Computational notebook: nanobody mutants against ZapA

The target was the cell division protein ZapA from unclassified Elusimicrobiota, possibly one domain of it. Residues are numbered sequentially along each chain shown.

Target sequence, ZapA: MTGNEVQVKIKSRTLTPSVDGLGPLEITTIANQVEKKIDEIEKKTQIPDTSKLALMAAFEFATELYNLKQKSETTKEADLRKIDELVEKLESSLDKQLF

Nanobody sequence, the first template: QVQLQESGGGLVQAGGSLRLSCAASGNTSNILATGWYRQAPGKEREFVASIVSESTTAYADSVKGRFTISRDNAKNTVYLQMNSLKPEDTAVYYCAVLTRPSPGSPGLEDYWGQGTQVTVSS

Here is the predicted structure of the unmutated complex.
Amino acid sequence: MTGNEVQVKIKSRTLTPSVDGLGPLEITTIANQVEKKIDEIEKKTQIPDTSKLALMAAFEFATELYNLKQKSETTKEADLRKIDELVEKLESSLDKQLF
Amino acid sequence: QVQLQESGGGLVQAGGSLRLSCAASGNTSNILATGWYRQAPGKEREFVASIVSESTTAYADSVKGRFTISRDNAKNTVYLQMNSLKPEDTAVYYCAVLTRPSPGSPGLEDYWGQGTQVTVSS
């Protein structure tokens, strides 16, 4: 299944993440983003509990994903409506020329 | 575009040490991560180690504790310190970088060096 496992360290904790479609360099990059988020929250809140900071970081990432999904759906709907409008205009132009 | 030059390979006795270097040039500001891979004869290329910052590193479980990856940002150079070398570590070692999307290249891209031979004799 997995060949040589990738061990990454975040805030002194060793993890062995396995993510389909991601290579070791992408996994390392993501680990850095997680550590930076935890550090940012620690600086802002002054909370000393790393477990609580990690949950707060997870919540922020989940919020970003939720917002990204909503933005993507809105863009897709707008694109589809624009395509429908173009098709409607083209069909109208064709009917006009035939008659 | 990023160019990579590996150096530091060679022949070493089991239990010995080597330090590999990977010097990057070109659009180095786009580099997200730098890593080392290796390929032994008759085997698939496998991950060894990677670094984004001094505190963000990753290792294959087969080399953890023996190899240390580090970087010198002033020289755009990444190092792989290999200690307690074993004959099983014999391979061509490749440096690779992951770069961020940019105009004309909308996805993440990998760039590879040409490799440096490491031979560990028993």

Every structure and every binding effect reported here was computed; nothing was measured at the bench.

1. The first mutant carried p.Gly35Ala/p.Leu98Val, one edit in CDR1 and one in CDR3. It was expected to be a far weaker binder, and the template stayed as it was. In the template, Gly35 only grazed the target's Leu25, while Leu98 lay against the target's Leu25 and Glu26. For the mutant, the model could not settle on a placement for either new residue, so there were no new contacts to compare. Valine is also nonpolar but smaller than leucine, and may have filled the space beside Leu25 less well. Because the edits came together, the loss cannot be assigned to one of them.

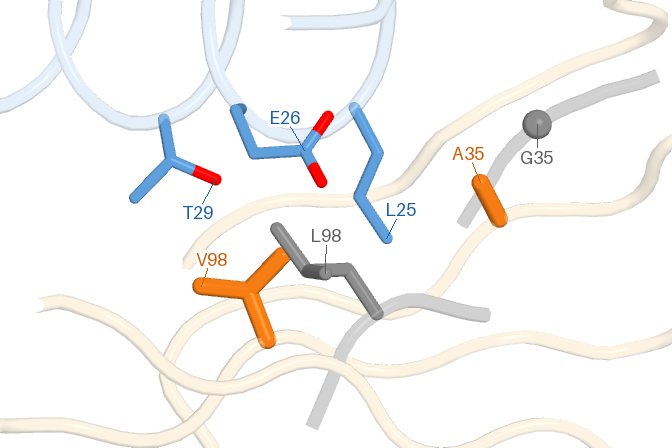
Close-up of p.Leu98Val and p.Gly35Ala with target residues Leu25, Glu26 and Thr29; the old side chains are gray, the new ones orange and the target's residues blue. Each close-up shows one of several predicted models, with close polar atoms joined by dashes; only those that persist from model to model count as bonds in the text.

2. Both edits of the next mutant, p.Ser50Asp/p.Thr57Phe, fell in CDR2. Computed binding stayed about level with the template, which was kept. The template's Ser50 contacted the target's Thr28 and hydrogen-bonded to it; Asp50 kept that bond and also reached Leu25. Residue 57 made only slight contacts either way, with Gln7, Val8 and Lys9 as threonine and with Gln7 and Thr28 as phenylalanine. Elsewhere, binder Tyr37 gained contact with Leu25, but Phe47 lost Val6, Ala58 lost Val8, and Tyr59 lost its backbone hydrogen bond with Gln7. Aspartate, like serine, is small and polar, which probably helped it fit beside Thr28.

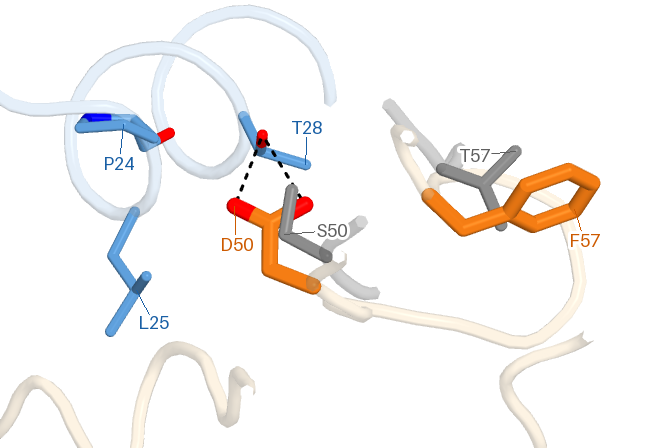
Close-up of p.Ser50Asp and p.Thr57Phe with target residues Pro24, Leu25 and Thr28.

3. With p.Thr34Trp/p.Val52Tyr, in CDR1 and CDR2, the mutant was inferior to the template by the computed score, and neither edit was carried forward. Residue 34 was at the margin of the interface before and after: threonine and tryptophan alike made only light contact with the target's Leu25. At position 52, valine had rested on Thr28 and Asn32 of the target helix. Tyr52 kept Asn32 but exchanged Thr28 for Thr29. The two much larger side chains thus brought little new contact, and their bulk may have cost more than it returned. The pair does not show which edit did the harm.

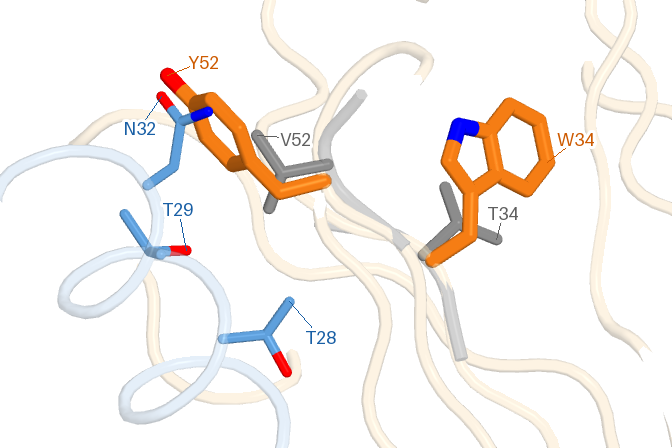
Close-up of p.Val52Tyr and p.Thr34Trp with target residues Thr28, Thr29 and Asn32.

4. The mutant p.Gly35Asp/p.Leu98Phe returned to the CDR1 glycine and the CDR3 leucine. The result was a large predicted loss, so the template was unchanged. Gly35 had touched the target's Leu25 only lightly, whereas Leu98 had packed against Leu25 and Glu26. Neither Asp35 nor Phe98 received a trustworthy position in the model. Aspartate would put a negative charge near a nonpolar leucine, a plausible source of trouble, but phenylalanine is also considerably larger than leucine. The contacts cannot separate the two effects.

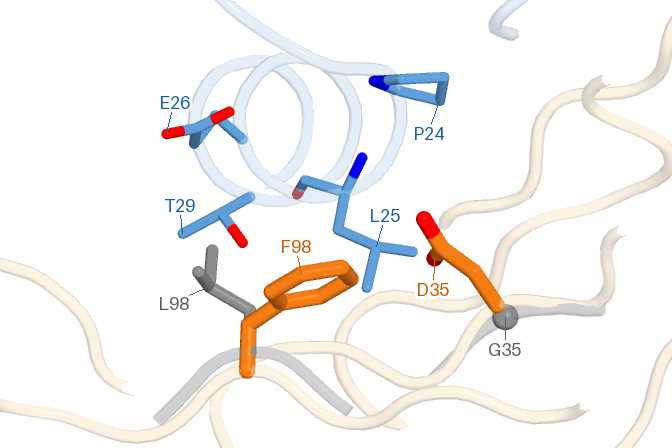
Close-up of p.Leu98Phe and p.Gly35Asp, laid onto the earlier design's pose, with target residues Pro24, Leu25, Glu26 and Thr29.

5. Two CDR1 edits, p.Leu32Ala/p.Gly35Leu, made up the following mutant. Computed binding went down sharply, and the template remained in place. Its Leu32 had made nonpolar contact with the target's Thr29, and its Gly35 had lightly met Leu25. The model offered no dependable location for Ala32 or Leu35. One edit removed most of a side chain from a contact site, while the other added a bulky one where glycine has none; either change could have upset the fit. Leu35 is itself nonpolar, so similarity to the target's Leu25 was evidently not enough to rescue the pair.

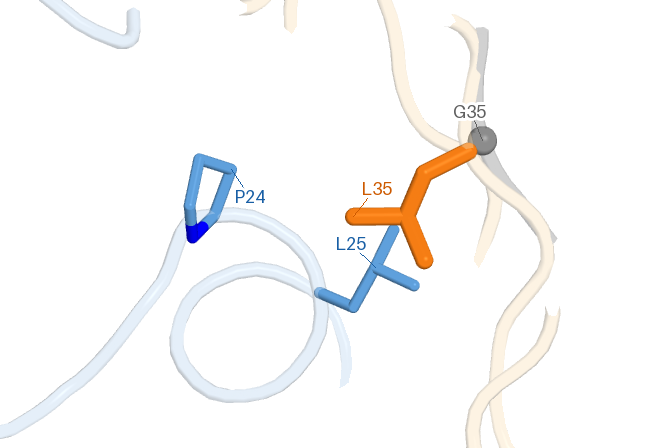
Close-up of p.Gly35Leu, laid onto the earlier design's pose, with target residues Pro24 and Leu25.

6. In p.Gly35Tyr/p.Thr56Arg, a CDR1 edit was joined to one in CDR2. This mutant was expected to be a much weaker binder, and neither edit was retained. The template's Thr56 did real work: it packed on the target's Ala31 and Asn32 and hydrogen-bonded to Asn32. Gly35 contributed only a faint contact with Leu25. Both replacements were left without a credible pose. Arginine is long and charged, so it may have been a poor substitute for compact threonine beside Ala31, although Tyr35 also added substantial bulk. No single culprit can be named.

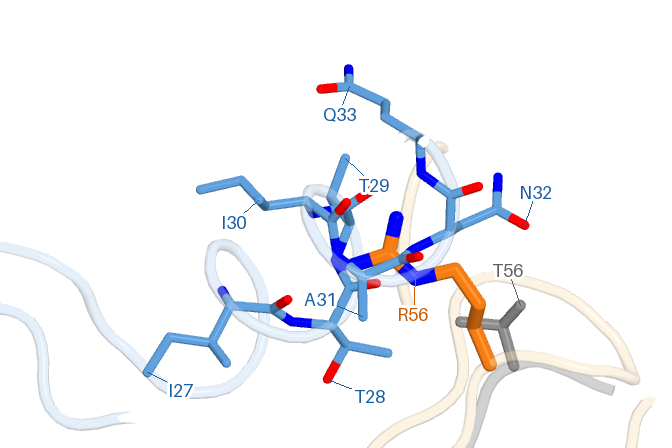
Close-up of p.Thr56Arg, laid onto the earlier design's pose, with target residues Ile27, Thr28, Thr29, Ile30, Ala31, Asn32 and Gln33.

7. The mutant p.Ser50Lys/p.Leu108Ala edited CDR2 and CDR3. It suffered a large predicted loss, and the template was kept. Ser50 had both packed on and hydrogen-bonded to the target's Thr28; Leu108 had only skimmed Glu26. Neither Lys50 nor Ala108 could be placed with any assurance. Lysine can form hydrogen bonds, but it is much longer than serine and carries a positive charge, so the snug position beside Thr28 may not have suited it. Trimming Leu108 to alanine removed a slight contact at most, yet its share of the loss remains unknown.

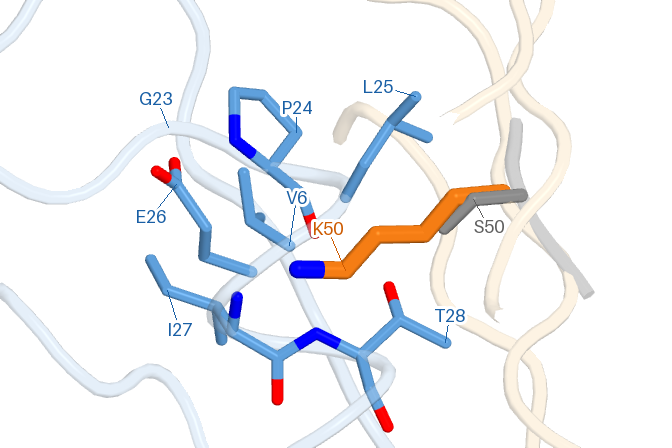
Close-up of p.Ser50Lys, laid onto the earlier design's pose, with target residues Val6, Gly23, Pro24, Leu25, Glu26, Ile27 and Thr28.

8. Position 50 was edited again in p.Ser50Leu/p.Val97Pro, this time alongside a CDR3 edit. By the computed score the mutant was far inferior, and the template did not change. Its Ser50 had supplied a hydrogen bond and close contact to the target's Thr28, while Val97 had barely met Leu25. The model assigned no reliable position to Leu50 or Pro97. Leucine cannot make a side-chain hydrogen bond, so that link to Thr28 would be forfeited. Proline also restricts the backbone, which could have disturbed CDR3, and the pair leaves these explanations entangled.

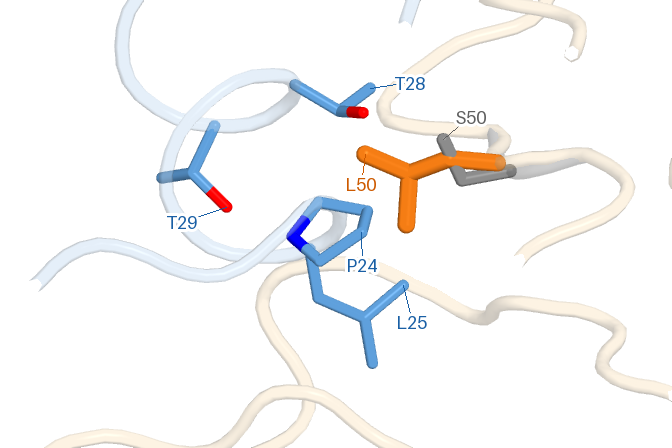
Close-up of p.Ser50Leu, laid onto the earlier design's pose, with target residues Pro24, Leu25, Thr28 and Thr29.

9. The mutant p.Leu32Ile/p.Ser50Trp changed CDR1 subtly and CDR2 drastically. Computed binding fell by a large margin, leaving the template as before. Leu32 had rested against the target's Thr29, and Ser50 had bonded to and packed on Thr28. Neither Ile32 nor Trp50 gave a pose that could be trusted. Isoleucine has the same size and nonpolar character as leucine but a different shape. Tryptophan is far larger than serine, so crowding at position 50 is the simpler suspicion, though it is not proven by this pair.

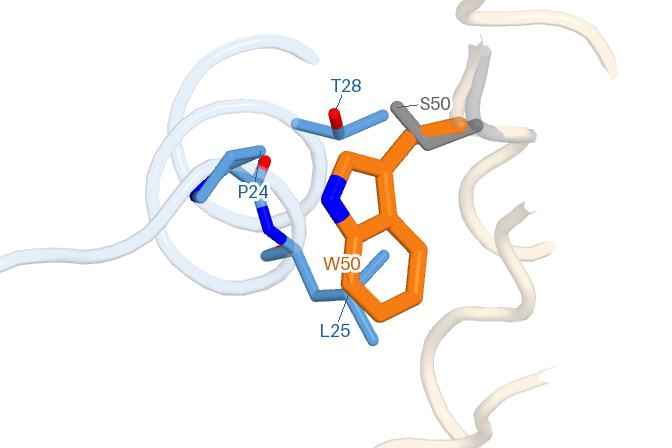
Close-up of p.Ser50Trp, laid onto the earlier design's pose, with target residues Pro24, Leu25 and Thr28.

10. Two modest CDR1 edits formed p.Leu32Ile/p.Gly35Ser. The mutant was nevertheless expected to bind far more weakly, and neither edit entered the template. Before the change, Leu32 packed on the target's Thr29 and Gly35 lightly approached Leu25. Afterwards, the model found no convincing place for either Ile32 or Ser35. Serine is small, but it is still larger than glycine and more polar, and this site may have little room for any side chain. A role for the altered shape at position 32 cannot be excluded.

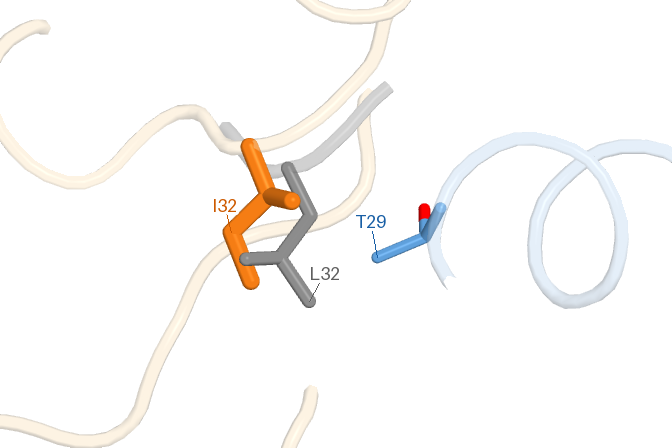
Close-up of p.Leu32Ile with target residue Thr29.

11. In p.Tyr59Leu/p.Leu98Phe, one edit lay at the end of CDR2 and the other in CDR3. A large predicted loss followed, and the template stood. Its Tyr59 had paired with the target's Gln7 through a backbone-to-backbone hydrogen bond, while Leu98 had packed on Leu25 and Glu26. Both new side chains lacked a dependable placement. Leucine has a backbone too, so the edit did not remove the chemistry needed for the Gln7 bond. It did remove an aromatic ring, and Phe98 added one; the contacts do not reveal which change mattered.

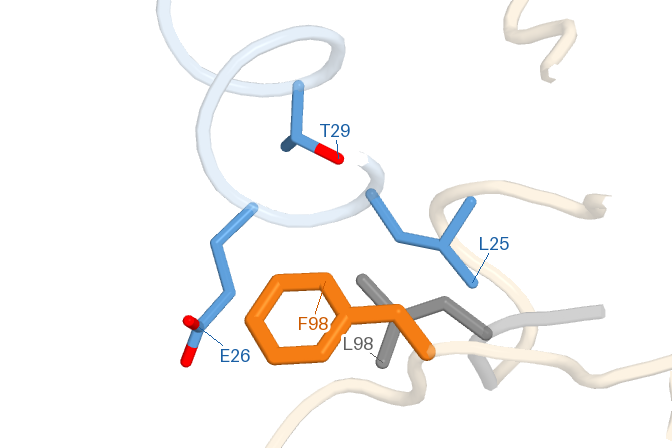
Close-up of p.Leu98Phe with target residues Leu25, Glu26 and Thr29.

12. The mutant p.Val52Tyr/p.Leu98His paired a CDR2 edit with a CDR3 edit. It was much inferior by the computed score, so the template was retained. Val52 had contacted the target's Thr28 and Asn32, and Leu98 had contacted Leu25 and Glu26. No secure position emerged for Tyr52 or His98. Histidine is more polar than leucine and probably a poorer partner for the nonpolar Leu25. Tyr52 had already appeared in a losing pair, where the predicted loss was smaller, but the different companion edits prevent a clean comparison.

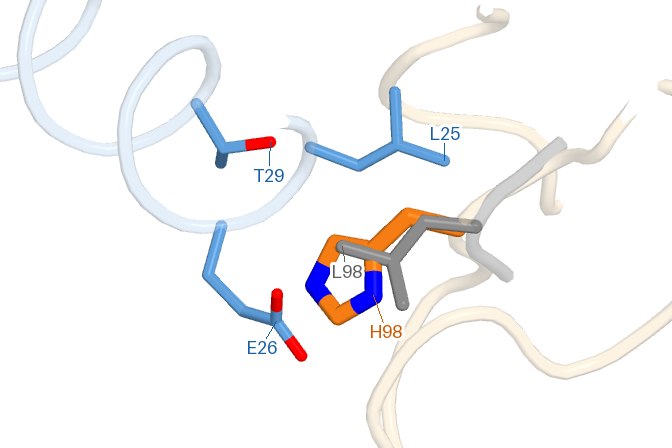
Close-up of p.Leu98His with target residues Leu25, Glu26 and Thr29.

13. Both edits in p.Val52Ile/p.Tyr59Trp enlarged CDR2 side chains. The mutant was expected to be a weaker binder than the template, which was therefore kept. This happened despite richer contacts: Ile52 held Thr28 and Asn32 and added Thr29, while Trp59 preserved the backbone hydrogen bond with the target's Gln7, formed another hydrogen bond to Gln7, and packed on Gln7, Val8, Lys9 and Thr14. Against these gains, binder Lys64 lost both its packing and its hydrogen bond to Gln7. That loss is a possible cost, but the contacts alone do not explain the outcome.

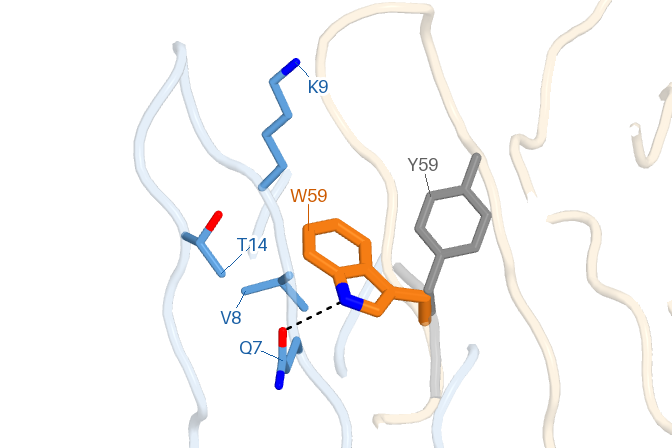
Close-up of p.Tyr59Trp with target residues Gln7, Val8, Lys9 and Thr14.

14. With p.Ala33Lys/p.Tyr59Leu, edits were made in CDR1 and CDR2. Computed binding dropped heavily, and the template was not altered. Ala33 had packed on the target's Leu25, and Tyr59 had shared a backbone hydrogen bond with Gln7. The model was unable to position Lys33 or Leu59 with confidence. Replacing small, nonpolar alanine with long, charged lysine beside a leucine is a likely mismatch. Leu59 was again part of a strongly losing pair, though once more without a test of its own.

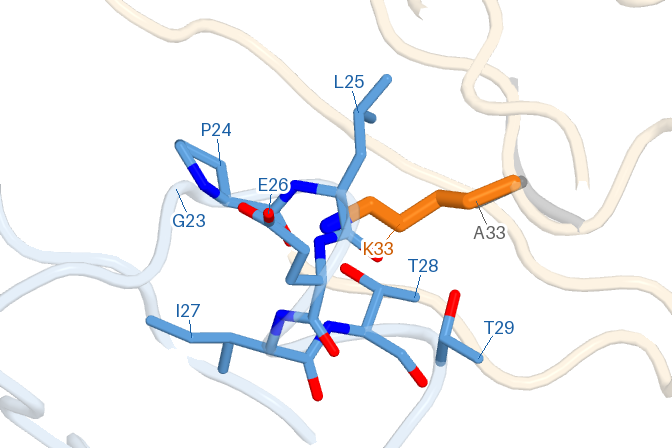
Close-up of p.Ala33Lys, laid onto the earlier design's pose, with target residues Gly23, Pro24, Leu25, Glu26, Ile27, Thr28 and Thr29.

15. The CDR2 mutant p.Ile51Phe/p.Ala58Ile was next. It showed a large predicted loss relative to the template, and both edits were dropped. Ile51 had made only passing contact with the target's Thr28, whereas Ala58 had packed on Val8 in a target strand. Neither Phe51 nor Ile58 had a believable pose. All the side chains involved are nonpolar, so polarity offers little explanation. Both replacements are larger, and the small space occupied by Ala58 may have been especially sensitive, but the evidence does not isolate it.

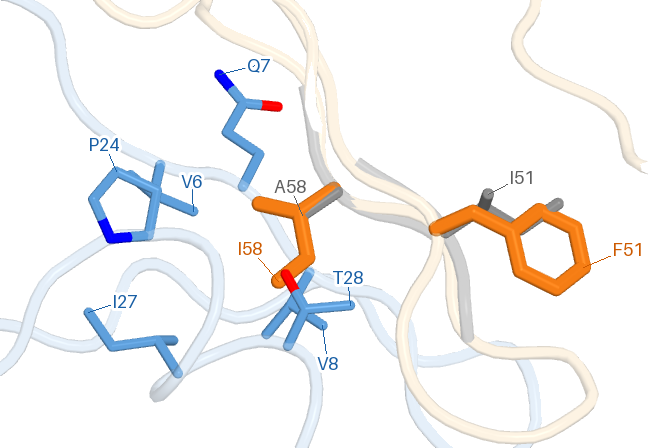
Close-up of p.Ala58Ile and p.Ile51Phe, laid onto the earlier design's pose, with target residues Val6, Gln7, Val8, Pro24, Ile27 and Thr28.

16. The mutant p.Ser55Gly/p.Val97Met took in one edit in CDR2 and one in CDR3. Its computed binding was about equal to the template's, and the template was kept. Ser55 had made faint contacts with the target's Lys9 and Glu35; Gly55 held no lasting contact with the target. At position 97, methionine touched Leu25 as lightly as valine had. Since the original contacts at both sites were slight, little was available to lose, which is consistent with the nearly unchanged score.

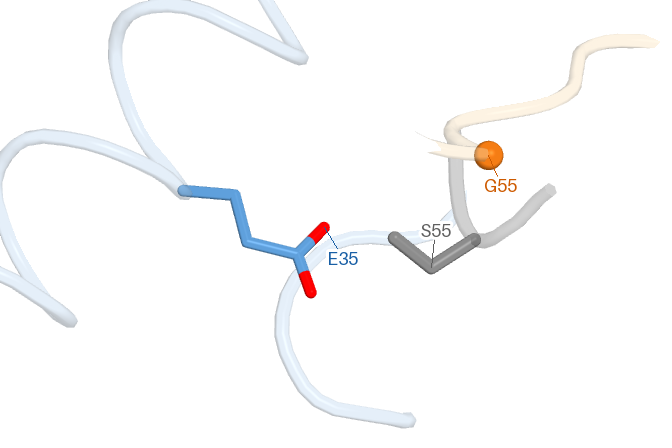
Close-up of p.Ser55Gly with target residue Glu35.

17. Two CDR2 edits, p.Ser50Tyr/p.Thr57Leu, produced the next mutant. It was expected to be a far weaker binder, and the template was carried on unchanged. Ser50 had hydrogen-bonded to and packed on the target's Thr28, while Thr57 had only brushed Gln7, Val8 and Lys9. The model reached no firm position for Tyr50 or Leu57. Tyrosine retains a hydroxyl group, as serine does, but is much bulkier, so size may have been the obstacle at position 50. The contribution of Leu57 cannot be separated.

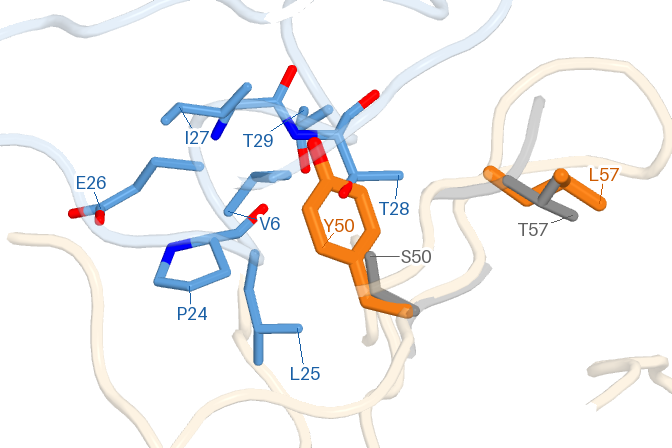
Close-up of p.Ser50Tyr and p.Thr57Leu, laid onto the earlier design's pose, with target residues Val6, Pro24, Leu25, Glu26, Ile27, Thr28 and Thr29.

18. In p.Ser55Thr/p.Tyr59Trp, both edits were again in CDR2. This mutant was superior to the template by the computed score, and both edits were carried forward into a new template. Where Ser55 had only grazed the target's Lys9 and Glu35, Thr55 hydrogen-bonded to Glu35. Trp59 kept the backbone bond with Gln7, added a hydrogen bond to it, and packed on Gln7, Val8, Lys9 and Thr14. Binder Leu108 also gained contact with Glu26, while Lys64 lost its hydrogen bond to Gln7. The broad aromatic side chain probably helped cover the strand, but Trp59 had also occurred in a losing pair, so its companion mattered.

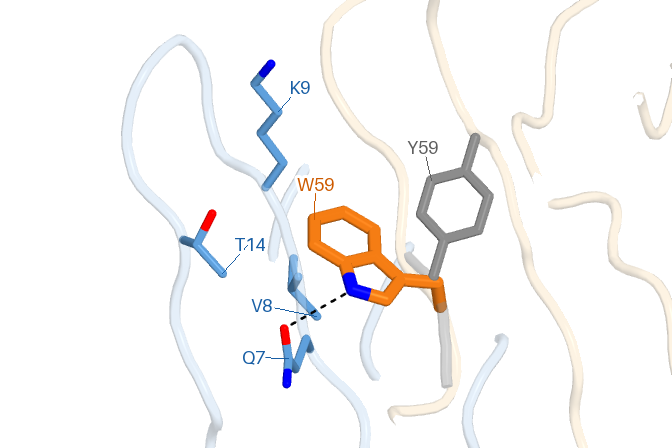
Close-up of p.Tyr59Trp with target residues Gln7, Val8, Lys9 and Thr14.

19. On this new template, p.Val52Ala/p.Thr56Val edited two more CDR2 positions. A further predicted gain resulted, and both edits were adopted. Ala52 still packed on the target's Thr28 and Asn32 despite being smaller than valine. Thr56 had packed on Ala31 and Asn32 and hydrogen-bonded to Asn32 and Glu35; Val56 gave up those bonds but packed on Ala31, Asn32 and Glu35. Binder Ala33 gained contact with Thr28, whereas Leu108 lost Glu26. Nonpolar contact at position 56 may have outweighed the lost hydrogen bonds, though the pair does not separate its two edits.

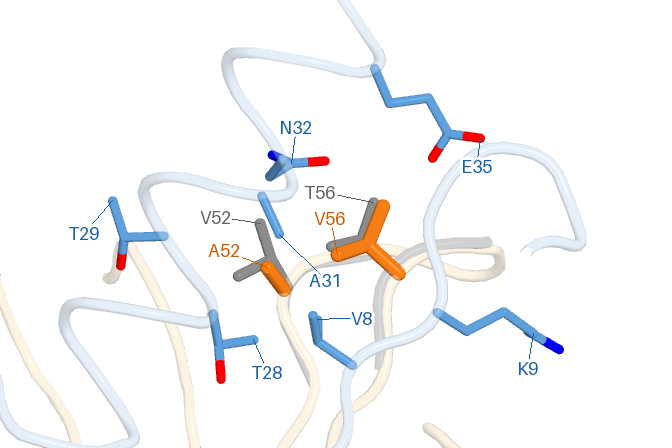
Close-up of p.Thr56Val and p.Val52Ala with target residues Val8, Lys9, Thr28, Thr29, Ala31, Asn32 and Glu35.

The last template was the overall best, with a large predicted gain over the starting nanobody. It carried p.Val52Ala/p.Ser55Thr/p.Thr56Val/p.Tyr59Trp, and the model was moderately confident of its interface.

Final nanobody sequence: QVQLQESGGGLVQAGGSLRLSCAASGNTSNILATGWYRQAPGKEREFVASIASETVTAWADSVKGRFTISRDNAKNTVYLQMNSLKPEDTAVYYCAVLTRPSPGSPGLEDYWGQGTQVTVSS

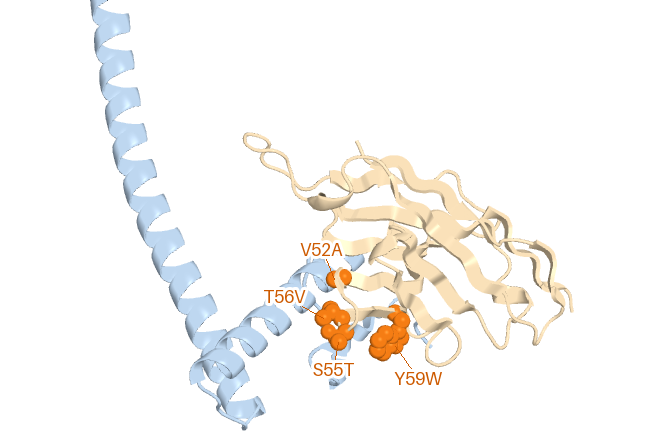
The whole final complex, with the target in pale blue, the binder in pale orange and the side chains that differ from the start as orange spheres.

What this target wants from a binder, as far as these predictions go, is a compact, mostly nonpolar surface against its helix and a broad aromatic side chain against its strands. On the helical side, the predictions favor keeping Leu32 against Thr29, Ala33 against Leu25 and Thr28, and Leu98 against Leu25 and Glu26. Every replacement tried at these three binder positions belonged to a strongly losing pair. Gly35 is best left without a side chain: alanine, serine, aspartate, leucine and tyrosine all shared that fate, though never alone.

Position 50 appears to need a small, polar residue beside Thr28. Serine served well and aspartate held level in its pair, while lysine, leucine, tryptophan and tyrosine all accompanied large predicted losses. At position 52, alanine was part of a gain, whereas isoleucine and tyrosine appeared only in losing pairs, so a small side chain is the safer choice near Thr28 and Asn32. Valine is favored at position 56, where it packs on Ala31, Asn32 and Glu35; arginine there came with a large loss. Threonine at position 55 can hydrogen-bond to Glu35, but glycine's level result suggests that the original serine contributed little.

On the strand side, Trp59 offers the widest contact, with Gln7, Lys9 and Thr14 in the final model. It remains a conditional recommendation, since it lost beside Ile52 and gained beside Thr55, and leucine at this position fared badly in both its pairs. Small Ala58 suits the space beside Val8, with isoleucine there doubtful. The main things to avoid are bulk at positions 35 and 50, charge at position 33, and any assumption that more contacts guarantee stronger predicted binding. Because every mutant carried paired edits, testing these changes singly would be the natural way to firm up the lessons.